Editing a minibinder against putative replication protein P

The target is putative replication protein P, possibly a single domain of it, with the sequence: MKRAGSLIPQAMSTAPSQVQAPRELDDATVSVVNQLFSELQSIFPAWRQAWPTAEAIAKAKRTWIKAFMDAGLNSLEQIRYGIQQCRASGGDFAPSVGNFIKWCNPSPEHLGLPSLEKAYLEAARKAHPAFTGGWSHQAVYHAATMTGFYELTNLSEERSRKLFERNYEATVRMIVSGQPLRQIPKALPESVSIRTPEIGKAALNELRATLARSHQ

The starting binder has the sequence: SEERAEARAELYEGIDEYRRQARSMPDEEFDRSYGLLRIAVESYIAQGSSSPAAEAERRELERMLREFLRR

All structures and binding outcomes here are predictions, with no affinity measurements behind them.

The first variant carries the binder edit p.Ala46Val and comes out about level with the start in the prediction. The edit adds a branched, nonpolar side chain to helix 2, but neither design docks convincingly, so there are no dependable contacts to compare. The start remains the incumbent, the best design so far.

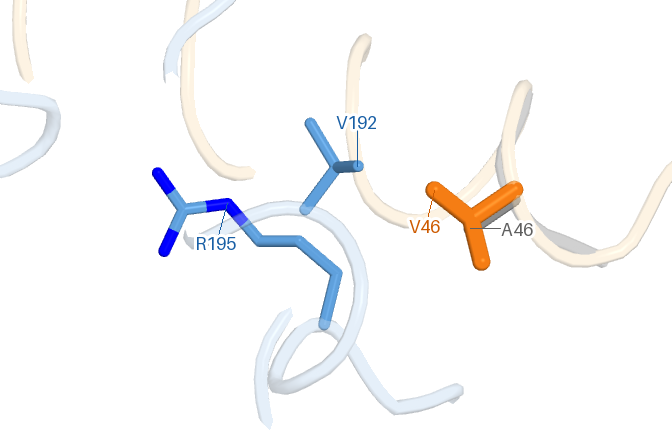
The p.Ala46Val site near target Val192 and Arg195, with the old binder laid onto the new pose, the old side chain gray, the new one orange and target residues blue. The close-ups each come from a single predicted structure, whose polar contacts are dashed; the description keeps to bonds found in a majority of the models.

With p.Glu10Arg/p.Arg66Met, the prediction is again essentially a tie. Reversing a charge in helix 1 and removing one in helix 3 leaves the binder's placement uncertain, and neither edit is kept.

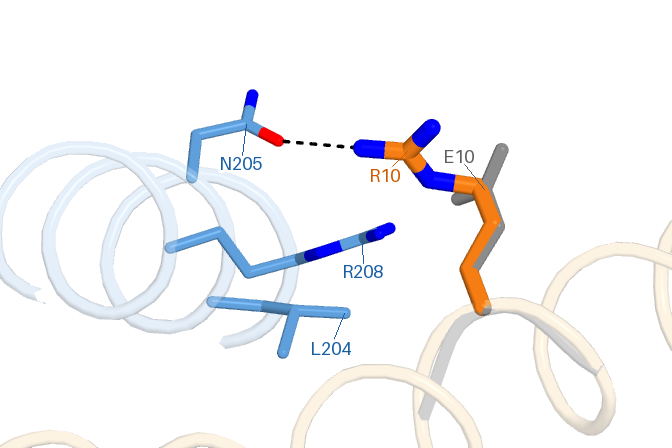
The p.Glu10Arg site near target Leu204, Asn205 and Arg208, with the old binder laid onto the new pose.

The variant p.Gln21Ser/p.Ser43Asn comes out far ahead in the prediction. The binder now settles into a defined position. Its Ser21, in helix 1, only grazes target Leu211, while its Asn43, in helix 2, hydrogen-bonds to the backbone of target Ile194 and Thr196 and rests against Gly200. An amide can both donate and accept hydrogen bonds, which suits an exposed loop backbone. This comparison cannot divide the credit, and both edits pass into the new incumbent.

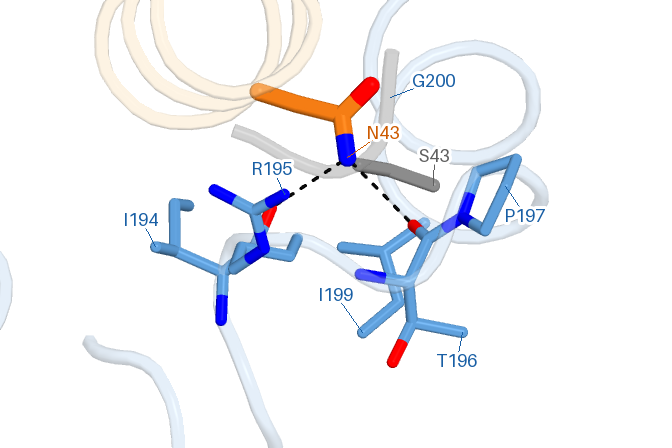
The p.Ser43Asn site with target Ile194, Thr196 and Gly200.

Three edits in helix 1, p.Glu17Asp/p.Tyr18Phe/p.Arg20Ile, put the next variant far behind in the prediction. In the incumbent, Glu17 forms a salt bridge with target Arg208, Tyr18 lies against target Leu207 and Leu211, and Arg20 has no lasting partner. The variant no longer docks reliably. A shorter acid may fail to reach the arginine, but any of the three edits could be responsible.

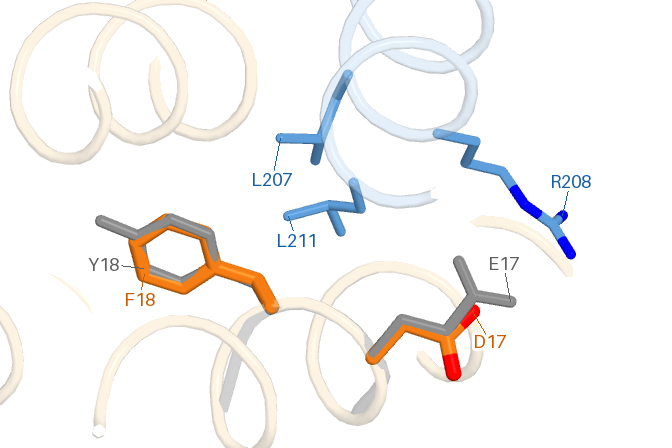
The p.Tyr18Phe and p.Glu17Asp sites with target Leu207, Arg208 and Leu211, the variant laid onto the earlier pose.

The single edit p.Gln47Asn comes out ahead in the prediction. Both amides at this helix 2 position hydrogen-bond to the backbone of target Arg195, but asparagine also packs against that residue, and binder Ala46 now meets target Ile194. The shorter side chain probably lets the helix sit closer to the loop. Asn47 is carried forward.

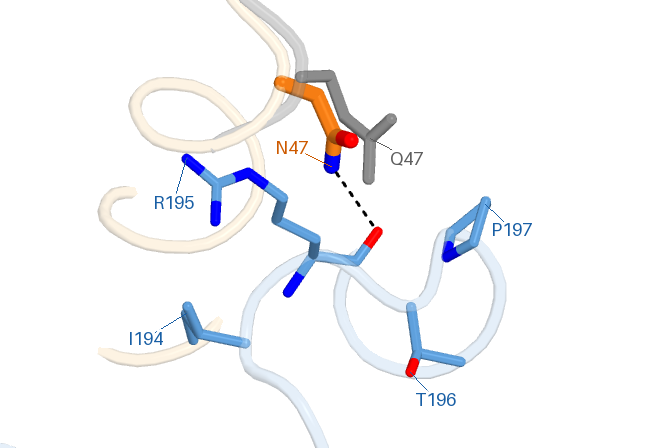
The p.Gln47Asn site beside target Ile194, Arg195 and Thr196.

For p.Ile39Met/p.Glu42Asp, both in helix 2, the predicted result is far behind the incumbent. Met39 keeps isoleucine's contact with target Ala203 and adds Leu188 and Ile199. Asp42 keeps target Ile194 but gives up Ala130 and Thr132. Although some packing appears elsewhere, binder Asp31 and Arg38 lose their hydrogen bonds to the backbone of target Gln183 and Phe131, respectively. The added contacts may thus come at the cost of shifting the whole helix.

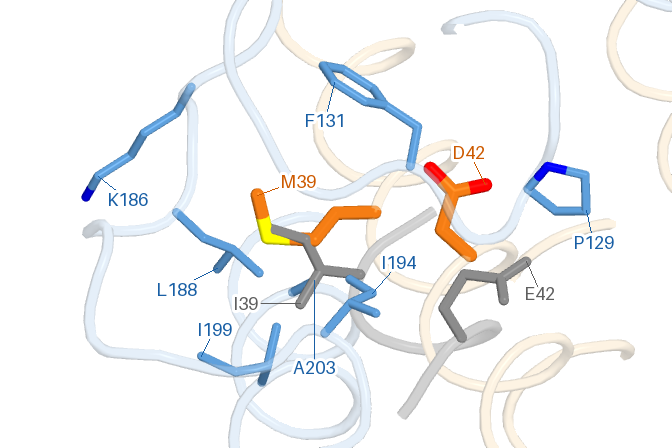
The p.Ile39Met and p.Glu42Asp sites with target Leu188, Ile194, Ile199 and Ala203.

The pair p.Met25Ala/p.Glu62Lys also falls far behind in the prediction. Before the change, Met25 in the binder's first loop brushes target Leu211, and Glu62 in helix 3 leans on target Pro129. Afterward, the binder has no dependable placement. Such modest contacts do not explain so large a loss.

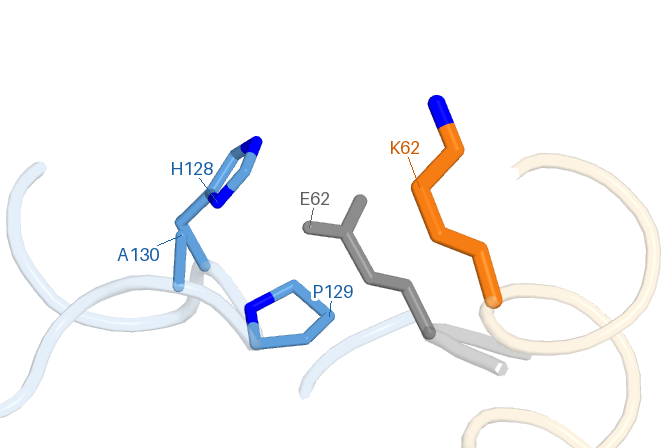
The p.Glu62Lys site with target His128, Pro129 and Ala130, the variant laid onto the earlier pose.

Restoring the original residue with p.Asn43Ser leaves the variant far behind in the prediction. Serine still hydrogen-bonds to the target backbone, at Ile194 and Gly200, but the bond to Thr196 is gone, as is the packing of binder Ala46 on target Ile194. This edit isolates Asn43 as important, probably because its longer amide spans the loop in a way that a hydroxyl cannot.

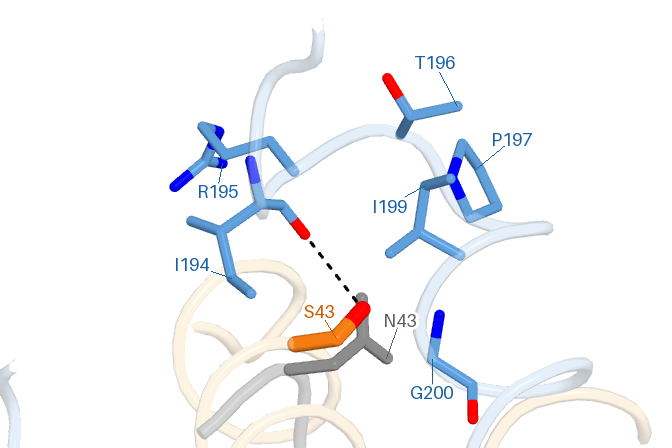
The p.Asn43Ser site with target Ile194, Thr196 and Gly200.

The variant p.Tyr18Val/p.Met25Leu comes out behind in the prediction. Val18 touches target Leu207 where tyrosine touched Leu211, and Leu25 presses more fully on Leu211 than methionine did. Binder Glu13 loses its salt bridge to target Arg208, and binder Ala46 parts from target Ile194. Valine may be too small to replace a ring against these leucines, though its effect is not isolated.

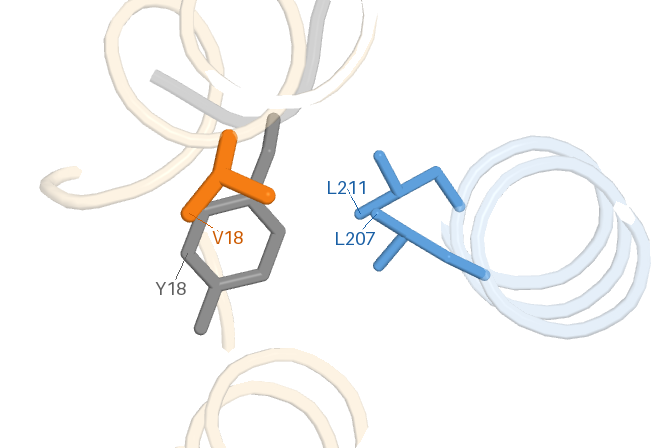
The p.Tyr18Val site with target Leu207 and Leu211.

With p.Glu10Asp/p.Leu36Met/p.Leu37Ala, the design again trails in the prediction. Binder Asp10 gains a salt bridge to target Arg208, but binder Glu13 and Glu17 both lose theirs. In helix 2, Met36 keeps leucine's contacts with target Glu206 and Leu207 and adds Lys186, while Ala37 scarcely reaches the Leu207 that its predecessor covered. Thinner nonpolar packing and displaced ion pairs are both plausible costs.

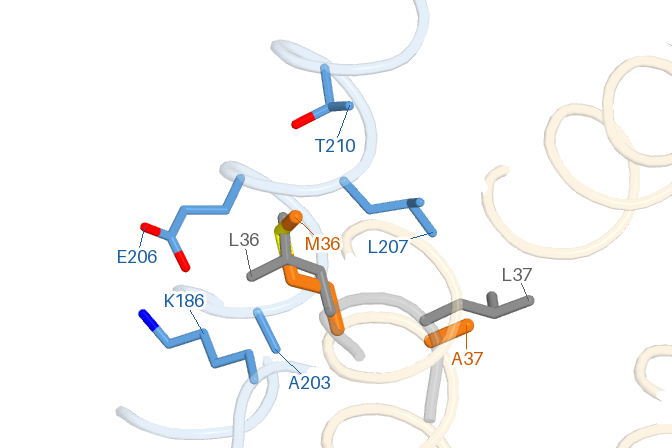
The p.Leu36Met and p.Leu37Ala sites with target Lys186, Glu206 and Leu207.

The combination p.Asp31Glu/p.Glu62Lys comes out far behind in the prediction. In helix 2, Glu31 retains the salt bridge to target Arg182 but trades a hydrogen bond with the Gln183 backbone for one with Tyr141. Lys62 only skims target Pro129, and binder Arg70 loses its salt bridge to target Glu151. Both variants with Lys62 have fared poorly, which casts suspicion on this charge reversal, although each carries a second edit.

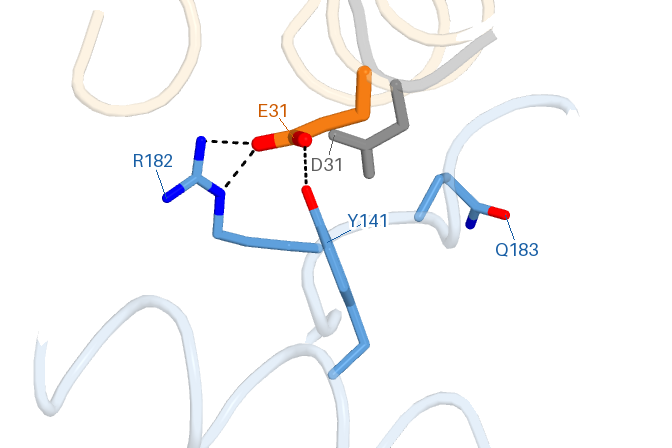
The p.Asp31Glu site with target Tyr141, Arg182 and Gln183.

Next, p.Glu17Trp/p.Glu42Ala moves ahead in the prediction. Trp17 replaces a salt bridge to target Arg208 with broad packing across Arg208, Leu211 and Ala212, and binder Glu13 loses its bridge too. Ala42 lets go of target Thr132 but keeps Ala130 and Ile194. A ring plausibly suits the nonpolar face of the target helix, and alanine avoids placing an acid between two nonpolar residues. Either may account for the gain, and both join the incumbent.

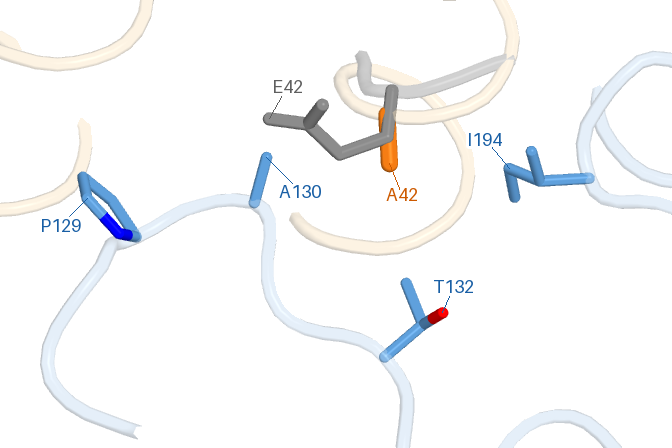
The p.Glu42Ala site with target Ala130, Thr132 and Ile194.

The variant p.Asn43Ser/p.Leu69Phe/p.Arg70Ala lands far behind in the prediction. In helix 3, Phe69 adds target Thr145 to the existing Phe149 contact, while Ala70 forfeits the salt bridge to target Glu151. Ser43 again misses target Thr196, binder Ala46 leaves target Ile194, and binder Asn47 loses its bond to target Arg195. Given its earlier effect alone, the serine is the likeliest cause.

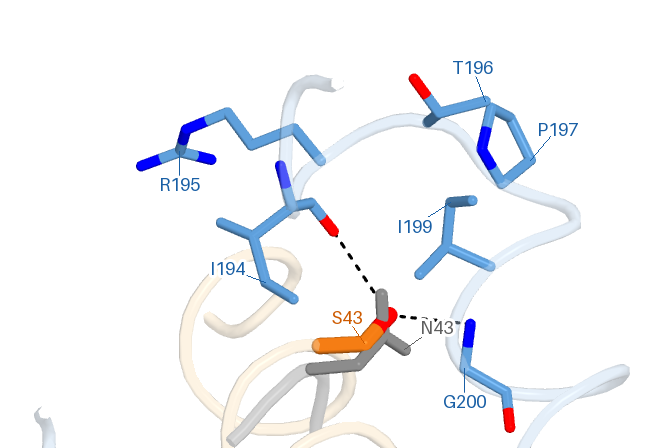
The p.Asn43Ser site with target Ile194, Arg195 and Thr196.

For p.Trp17Tyr/p.Ser33Tyr/p.Arg66Ile, the outcome is behind the incumbent in the prediction. Tyr17 keeps target Leu211 and hydrogen-bonds to Ser214 but leaves Arg208 and Ala212. Tyr33, in helix 2, packs on target Leu207 and Thr210, which serine hardly reached. Ile66 keeps target Pro129 and Tyr150 but loses Phe149, perhaps for lack of arginine's length. The contacts do not single out a cause.

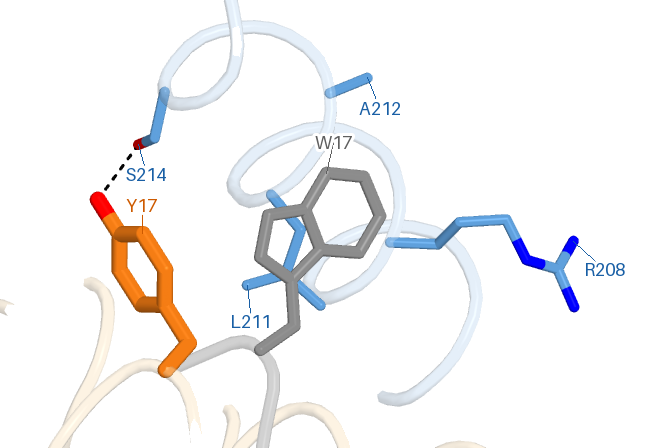
The p.Trp17Tyr site with target Arg208, Leu211, Ala212 and Ser214.

The variant p.Trp17Tyr/p.Arg38Ile/p.Arg70Lys comes out ahead in the prediction. Here Tyr17 lies along target Arg208, Leu211 and His215 and hydrogen-bonds to the Ala212 backbone, while binder Tyr18 regains target Leu207. In helix 2, Ile38 gives up arginine's bonds to the backbone of target Phe131 and Lys186 and sits against Ala130 and Pro185, a nonpolar setting that may suit it better. Lys70 finds no steady partner, so the bridge to target Glu151 appears dispensable here. Since Tyr17 occurs in both a losing and a winning variant, the accompanying edits evidently matter. All three edits are kept.

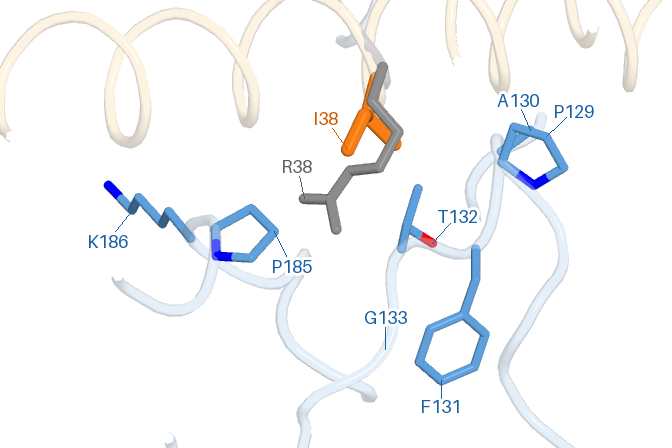
The p.Arg38Ile site with target Ala130, Phe131, Pro185 and Lys186.

With p.Glu10Lys/p.Leu36Pro, the design drops far behind in the prediction. Binder Glu10 had only fleeting contact with target Lys201, Leu204 and Arg208, and binder Leu36 packed on target Glu206 and Leu207. The variant has no reliable docking position. Proline probably disrupts helix 2, and the new lysine may be repelled by the basic residues nearby.

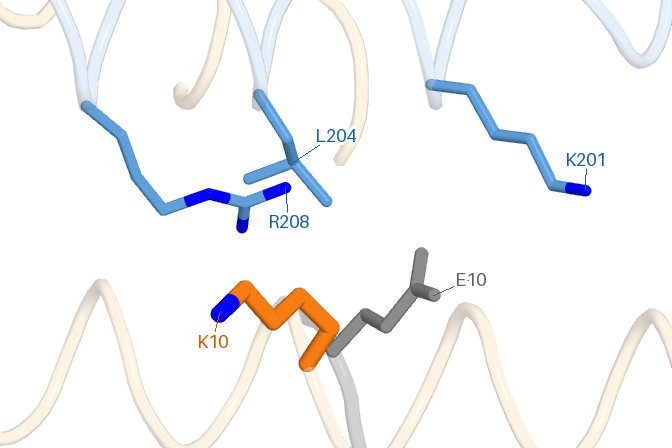
The p.Glu10Lys site with target Lys201, Leu204 and Arg208, the variant laid onto the earlier pose.

On its own, p.Leu36Val comes out far behind in the prediction. Valine still touches target Glu206 and Leu207 and adds Ala203, yet binder Ala46 loses target Ile194. The local contacts do not explain the size of the drop. Valine is shorter than leucine and less favorable in a helix, so it may alter how helix 2 is seated.

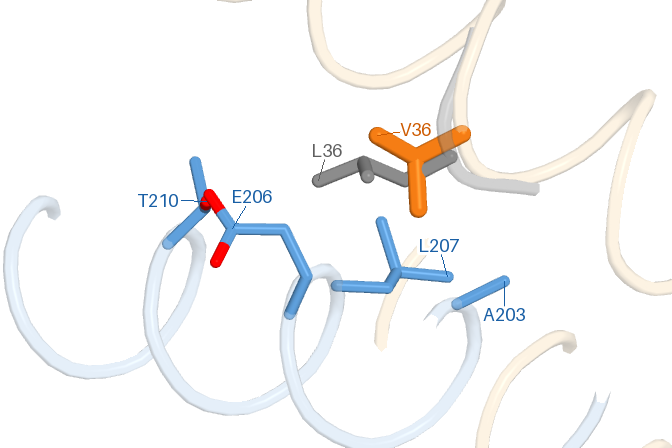
The p.Leu36Val site with target Ala203, Glu206, Leu207 and Thr210.

The best design overall carries p.Glu17Tyr/p.Gln21Ser/p.Arg38Ile/p.Glu42Ala/p.Ser43Asn/p.Gln47Asn/p.Arg70Lys. It comes out far ahead of the start in the prediction and has a confidently modelled interface.

Its sequence is: SEERAEARAELYEGIDYYRRSARSMPDEEFDRSYGLLIIAVANYIANGSSSPAAEAERRELERMLREFLKR

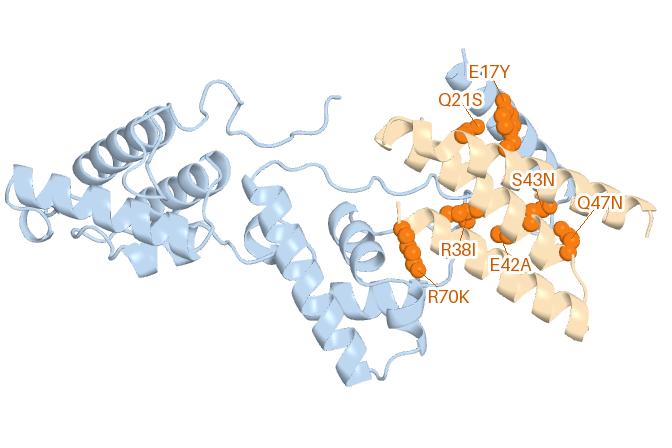
The final complex, with the target pale blue, the binder pale orange and side chains that differ from the start as orange spheres.

The predictions favor short amides at binder positions 43 and 47, bonded to the target backbone from Ile194 to Thr196. These are the best-supported gains, since single edits test both. Beside them, the packing of binder Ala46 on target Ile194 disappears in many losing variants and is worth preserving.

Along the target helix from Ala203 to His215, the predictions favor nonpolar coverage: leucine at binder position 36, supported by Leu37, Ile39 and aromatic rings at 17 and 18. Binder Ile38 and Ala42 suit the nonpolar target residues Ala130, Pro185 and Ile194. Binder Asp31 bonds to the target Gln183 backbone, and binder Glu62, Leu65, Arg66 and Leu69 cover target Pro129, Phe149 and Tyr150. Apart from Leu36, these preferences rest on combined edits or contacts alone.

The predictions argue against serine at binder position 43, valine or proline at 36 and, less certainly, lysine at 62. They favor keeping helix 2 seated against both the target loop and the target helix over adding contacts at any one residue.